# Shaping a minibinder for a Bacteroidota nuclear pore complex subunit

The target is a nuclear pore complex subunit from Bacteroidota, or possibly one domain of it.

Target sequence: MKEFTLNRDKTTPMVSFDPLKGLLEIKGSSIPEDSHKFYQPLLSWVEEYIALFPPSITINLQFDYLNTSSSKWILKILQMLATYHHNKKCVKFNWYYDEQDIHDTGHYYQSLLDVEFNFIEYR

Starting binder: SNRTKEEVFREVKEKLAETLKEIRANGNKPTKKQTNAVIVWRRIVILHADDEDAEIIKLLSQLDKVIVGGVSKGEKKFIELIEKLINEIKKKVN

Computed backbone of the complex, before any changes:
Amino acid sequence: MKEFTLNRDKTTPMVSFDPLKGLLEIKGSSIPEDSHKFYQPLLSWVEEYIALFPPSITINLQFDYLNTSSSKWILKILQMLATYHHNKKCVKFNWYYDEQDIHDTGHYYQSLLDVEFNFIEYR
Amino acid sequence: SNRTKEEVFREVKEKLAETLKEIRANGNKPTKKQTNAVIVWRRIVILHADDEDAEIIKLLSQLDKVIVGGVSKGEKKFIELIEKLINEIKKKVN
């Protein structure tokens, strides 16, 4: 399975999905004009990846801003990983924050998904 | 969690109304704390919204633009959109 990478842009985050390391990273601001076009490939990649039964997954999420439509796509991705985690207990959820609103958002995702996030403050 | 859309919408409506009251008590000048509260509660609304909530989704998208552009530059629009959002959510929770 091939890695998936996207460079950070003005309105879209950096994406780095490494299937050999089991490391999934999304970092930056997410305010795409077409969130379906941006996120559908990410969701499809994750769906294909977990079907290979990887032994461990680490997902690192570091958002500067997360717009309305992106929030629903992030929920879809995290729900898929949470379901995999409940079956295999092999997913580590790292939520990075530098502002209270992002921290509170991560706590809501954690509660909704019924998994434990590691909350990591950064500068 | 098994919280219904109506239960979530009812809570968000109450929290947004509380925040709006605080903004008005502050001379219609939203603080960073008040702005952050709106950001969080609007995200909660969208996570439970569906195709029947088109007006709510439209207001949330307009609110995104004000937040990204800087609330201090669009204080009147920010307050107007919160009021409209509360009213639309109210229609959904009877």

Every structure here, and every gain, loss or tie in binding, is a computed estimate rather than a measurement.

## The binder's N-terminus and interface helices

Problem: Binder S1, in the N-terminal loop, grazes target L112, and L60 in helix 3 packs against target T68. Is binding predicted to be lost with S1D+L60K?

Solution: Yes, it declines steeply, and no reliable complex emerges. A charge may suit L60's packing site poorly, but the swaps cannot be separated.

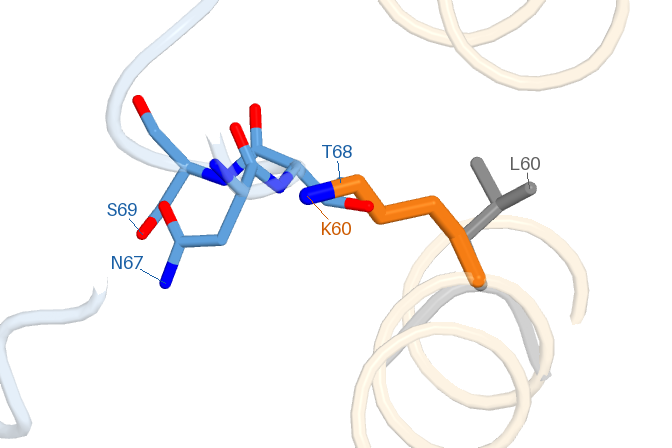
L60K overlaid on the earlier design's pose near target N67, T68 and S69, with the old side chain gray, the new one orange and target residues blue. Each close-up shows one of several predicted models, with close polar atoms joined by dashes; the discussion ignores those that don't recur across predictions.

Problem: Binder R43 in helix 2 hydrogen-bonds to target T105 and the L66 backbone, and D64 in helix 3 to target Y65 and T68. Would R43N+D64H be preferred over the incumbent, the best design so far?

Solution: No, the incumbent is predicted to bind far better. The variant finds no dependable pose, perhaps because two hydrogen-bonding anchors change at once.

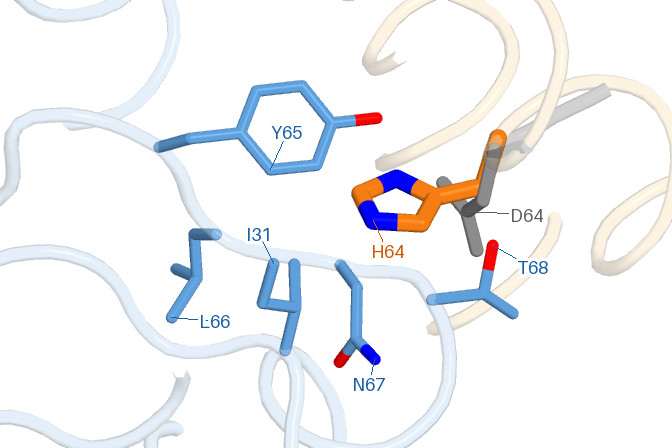
D64H overlaid on the earlier design's pose, beside target Y65, N67 and T68.

Problem: Binder L47 in helix 2 nestles among target S71, L75, Y108 and Y109, while S1 skims L112. Is modelled binding enhanced by S1N+L47I?

Solution: No, it is essentially unaltered, and the incumbent stays. I47 keeps only the tyrosines, and N1 brushes target S111 and L112. New contacts elsewhere, including a salt bridge from binder R43 to target D101, may compensate.

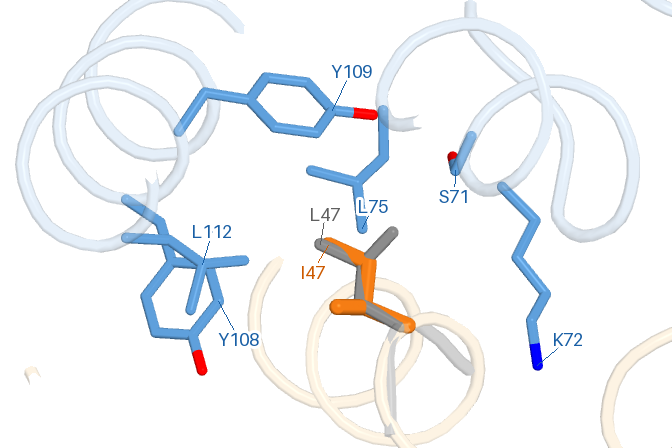
L47I among target S71, L75, Y108 and Y109.

Problem: Besides its hydrogen bonds, binder D64 packs against target N67 and T68. If the binder carried D64H alone, would its predicted binding get stronger?

Solution: No, it would weaken drastically, with no credible pose. Histidine probably cannot reproduce the compact carboxylate's hydrogen bonds. This swap could explain the R43N+D64H result by itself, leaving R43N's effect unknown.

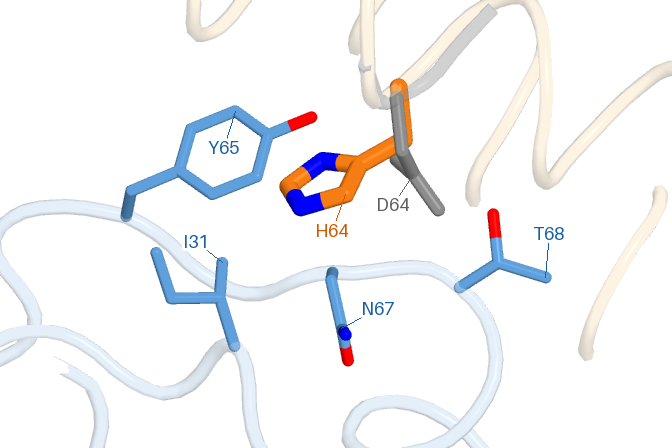
D64H superimposed on the earlier design's pose, near target I31, Y65, N67 and T68.

## Around target D101, T68 and K72

Problem: Binder I39 in helix 2 rests on target D101, and A49, in the following loop, makes a backbone hydrogen bond to target K72. If you tried I39V+A49M, what would you expect for binding?

Solution: A predicted decline. M49 keeps the backbone bond, but the shorter V39 hardly reaches D101, which may be the cost.

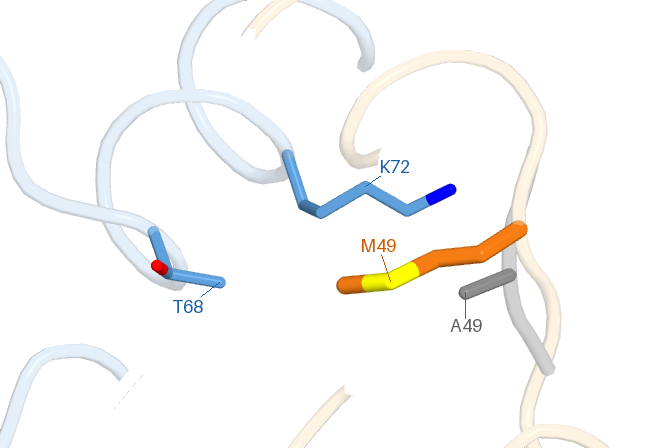
A49M beside target T68 and K72.

Problem: Binder L60 lies against target T68. Is binding predicted to be lost with L60W?

Solution: Yes, it falls sharply, and the model cannot place the binder with confidence. The indole is probably too bulky for this spot.

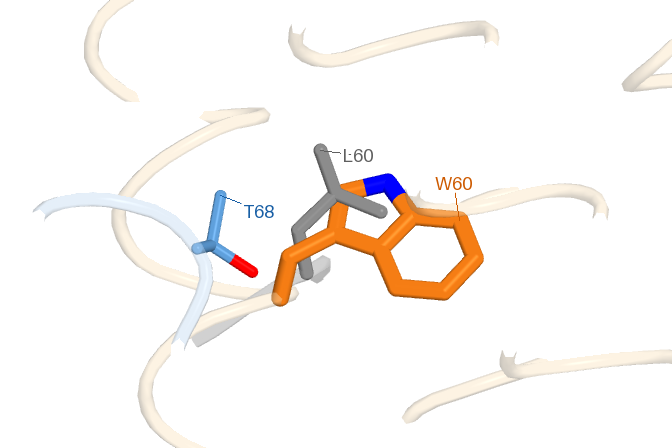
L60W next to target T68.

Problem: In helix 2, binder N36 packs against target D101, while A37 makes no lasting target contact. Would N36Q+A37K be preferred over the incumbent?

Solution: Yes, it is predicted to bind far better and becomes the incumbent. Q36 keeps D101 and adds a hydrogen bond to target E99, while binder R43 gains packing on target L66. Glutamine's reach may help. So might lysine's charge near this acidic patch, though K37 forms no steady contact. Neither swap is tested alone.

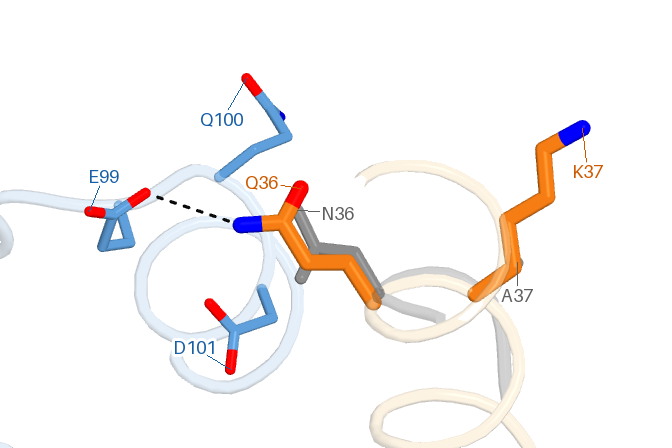
N36Q+A37K with target E99, Q100 and D101.

Problem: Binder I39 touches target D101, and L47 sits by target L75, Y108 and Y109. Is modelled binding enhanced by I39V+L47I?

Solution: No, it is diminished. I47 retains those three partners, but V39 again slips back from D101, and binder I46 stops packing on target K72. Both variants containing I39V decline, which casts suspicion on valine without proving it responsible.

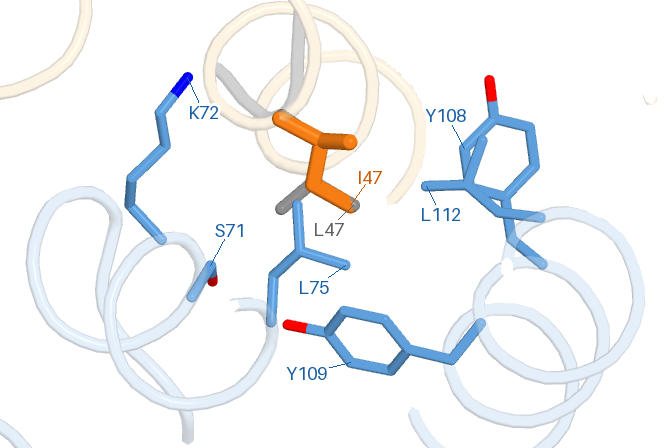
L47I with target K72, L75, Y108 and Y109.

## The end of binder helix 2

Problem: Binder I46 packs against target T68 and K72, and its backbone hydrogen-bonds to K72. S61 in helix 3 just grazes T68. If the binder carried I46K+S61A, would its predicted binding get stronger?

Solution: No, it would weaken severely, leaving no trustworthy pose. Without contacts to inspect, the cause remains unclear.

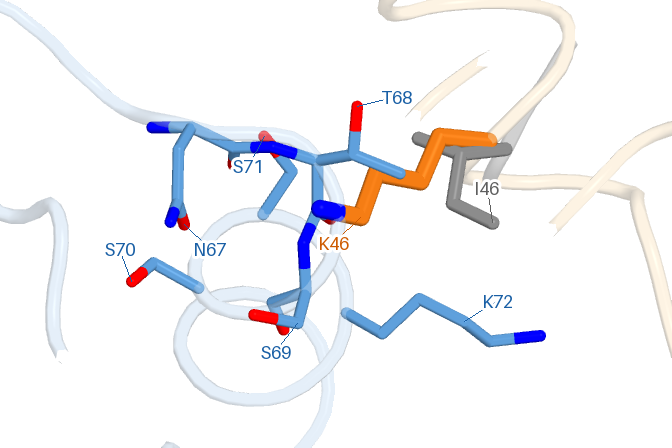
I46K overlaid on the earlier design's pose, near target T68, S71 and K72.

Problem: Binder H48 hydrogen-bonds to and packs against target Y108, while L60 contacts target T68. If you tried H48R+L60V, what would you anticipate?

Solution: A large predicted decline, with no convincing complex. Losing histidine's ring or shortening the leucine could each be responsible.

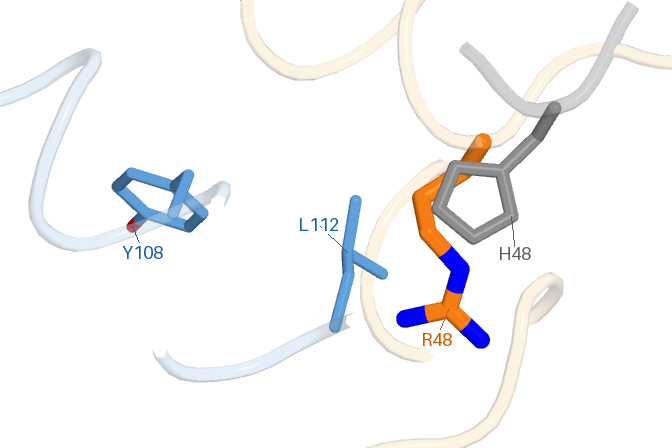
H48R beside target Y108 and L112.

Problem: Binder I46 leans on target T68 and K72, and L47 fills the hollow by target L75, Y108 and Y109. Is binding predicted to be lost with I46F+L47Y?

Solution: Yes, it drops heavily, and the pose becomes uncertain. Two adjacent aromatic rings may crowd this stretch.

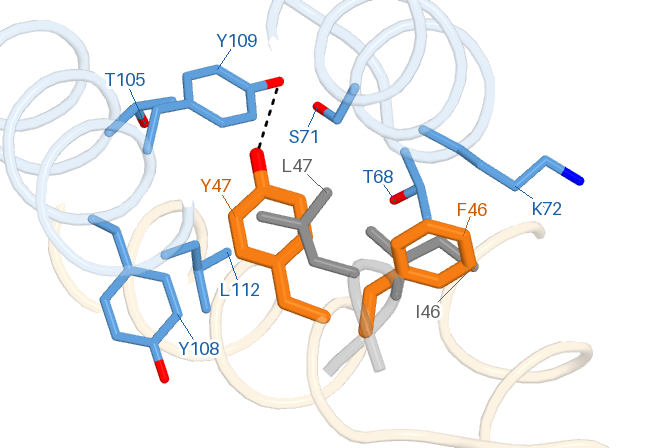
I46F+L47Y near target T68, K72, Y108 and Y109.

Problem: Binder A49 holds target K72 through its backbone. Would A49G be preferred over the incumbent?

Solution: No, the incumbent is predicted to bind far better. G49 loses the hydrogen bond, and binder I39, R43 and I46 each shed a packing contact. Glycine's flexibility probably loosens a backbone arrangement that both alanine and methionine maintain.

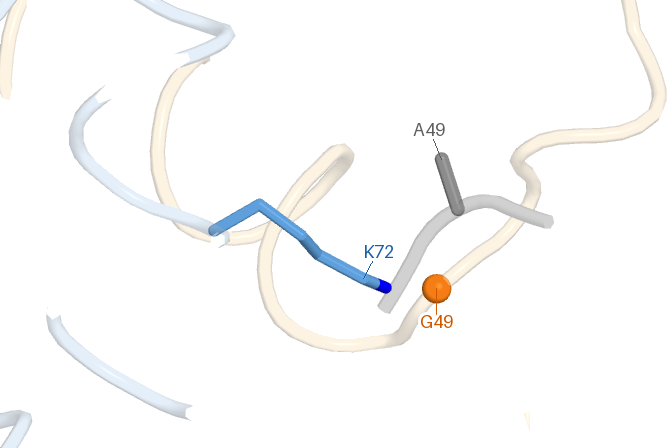
A49G beside target K72.

## Binder helix 2 against target Y108 and K72

Problem: In helix 2, binder V40 packs against target D101 and D104, and I44 against target Y108. Is modelled binding enhanced by V40F+I44V?

Solution: Yes, enhanced, and this variant becomes the incumbent. F40 spans target D104, T105 and Y108, while V44 keeps Y108. Binder R43 gains a salt bridge to target D101 but gives up packing on L66 and S71. The ring plausibly covers more surface, with the smaller valine making room, though credit belongs to the pair.

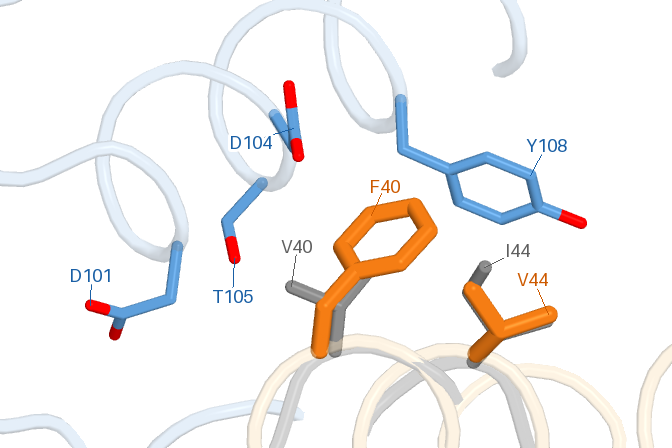
V40F+I44V with target D101, D104, T105 and Y108.

Problem: Binder V44 touches target Y108, and I46 touches target T68 and K72. If the binder carried V44M+I46H, would its predicted binding get stronger?

Solution: No, it would weaken greatly. H46 leaves K72 for the backbone of target T68 and S69. M44 keeps Y108, but binder F40 loses both Y108 and T105, suggesting that methionine crowds the ring or the helix shifts.

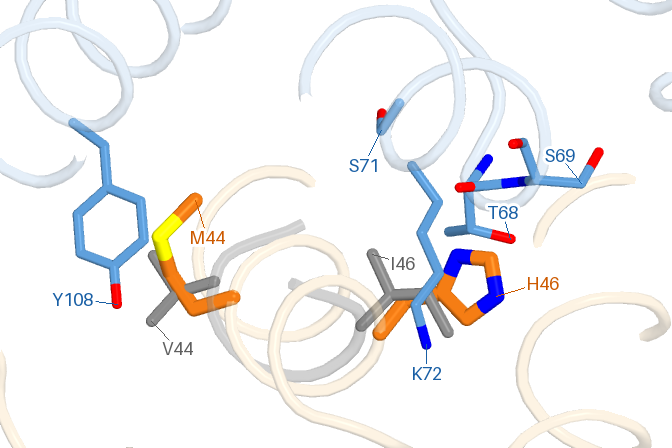
V44M+I46H with target T68, S69, K72 and Y108.

Problem: Binder L47 now contacts target S71, L75, Y108, Y109 and L112, and I67 in helix 3 packs against target Y65. If you tried L47Q+I67M, what would you expect?

Solution: A steep predicted decline. Q47 hydrogen-bonds to S71 and keeps L75, but loses both tyrosines and L112, while M67 scarcely meets Y65. The new polar bonds apparently cannot replace the hydrophobic packing lost at the two sites.

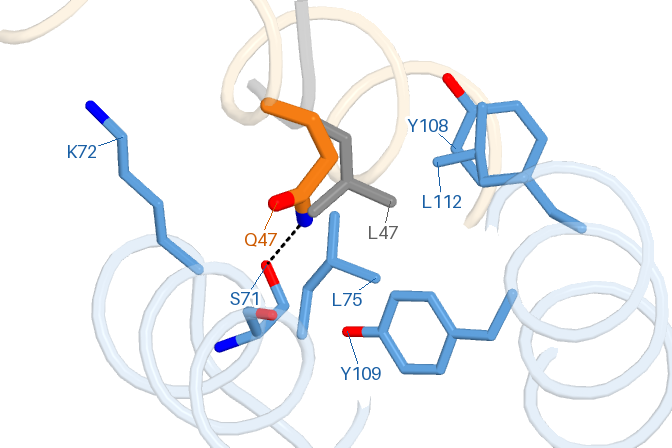
L47Q among target S71, L75, Y108, Y109 and L112.

Problem: Binder I46 packs against target T68 and K72, with a backbone bond to K72. Is binding predicted to be lost with I46R?

Solution: No, it is gained, and the swap is kept. R46 packs against both residues, although it loses the backbone bond and brings like charges close. Binder R43 adds contacts with target L66 and the D101 backbone, and R42 packs on T68 as D64 stops doing so. These shifts may outweigh the repulsion, but they do not explain why I46K+S61A fares so differently.

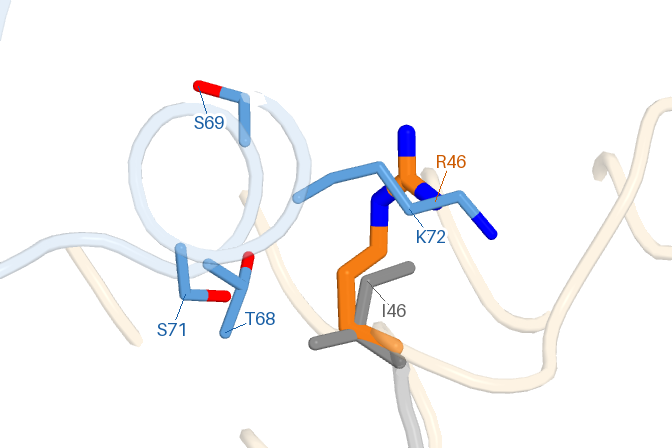
I46R with target T68, S69, S71 and K72.

## What this target wants from a binder

The best design carries N36Q+A37K+V40F+I44V+I46R. It has a confidently modelled interface and is predicted to bind far better than the start.

Final binder: SNRTKEEVFREVKEKLAETLKEIRANGNKPTKKQTQKVIFWRRVVRLHADDEDAEIIKLLSQLDKVIVGGVSKGEKKFIELIEKLINEIKKKVN

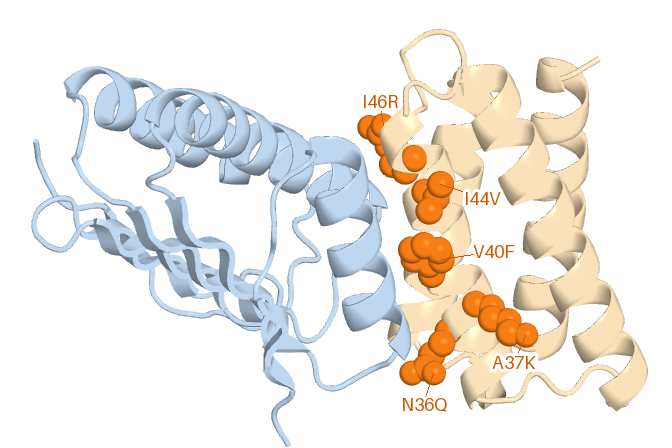
The whole final complex, with the target pale blue, the binder pale orange and side chains that differ from the start as orange spheres.

Helix 2 carries most of the interface. Facing target E99 and D101, the predictions favor long polar or basic side chains: binder K32, Q36 (introduced with K37) and R43, with I39 for packing. Around target Y108 and Y109, they favor aromatic F40 paired with small V44, an aliphatic residue at 47, and H48 left in place. Beside target K72, they favor R46 and A49. In helix 3, they favor keeping D64's hydrogen bonds to target Y65 and T68, flanked by hydrophobic L60, I67 and V68.

The predictions argue most clearly against D64H, L60W and A49G, each very damaging alone. I39V, lysine or a ring at 46, and tyrosine or glutamine at 47 also merit caution, although each is seen only alongside another swap.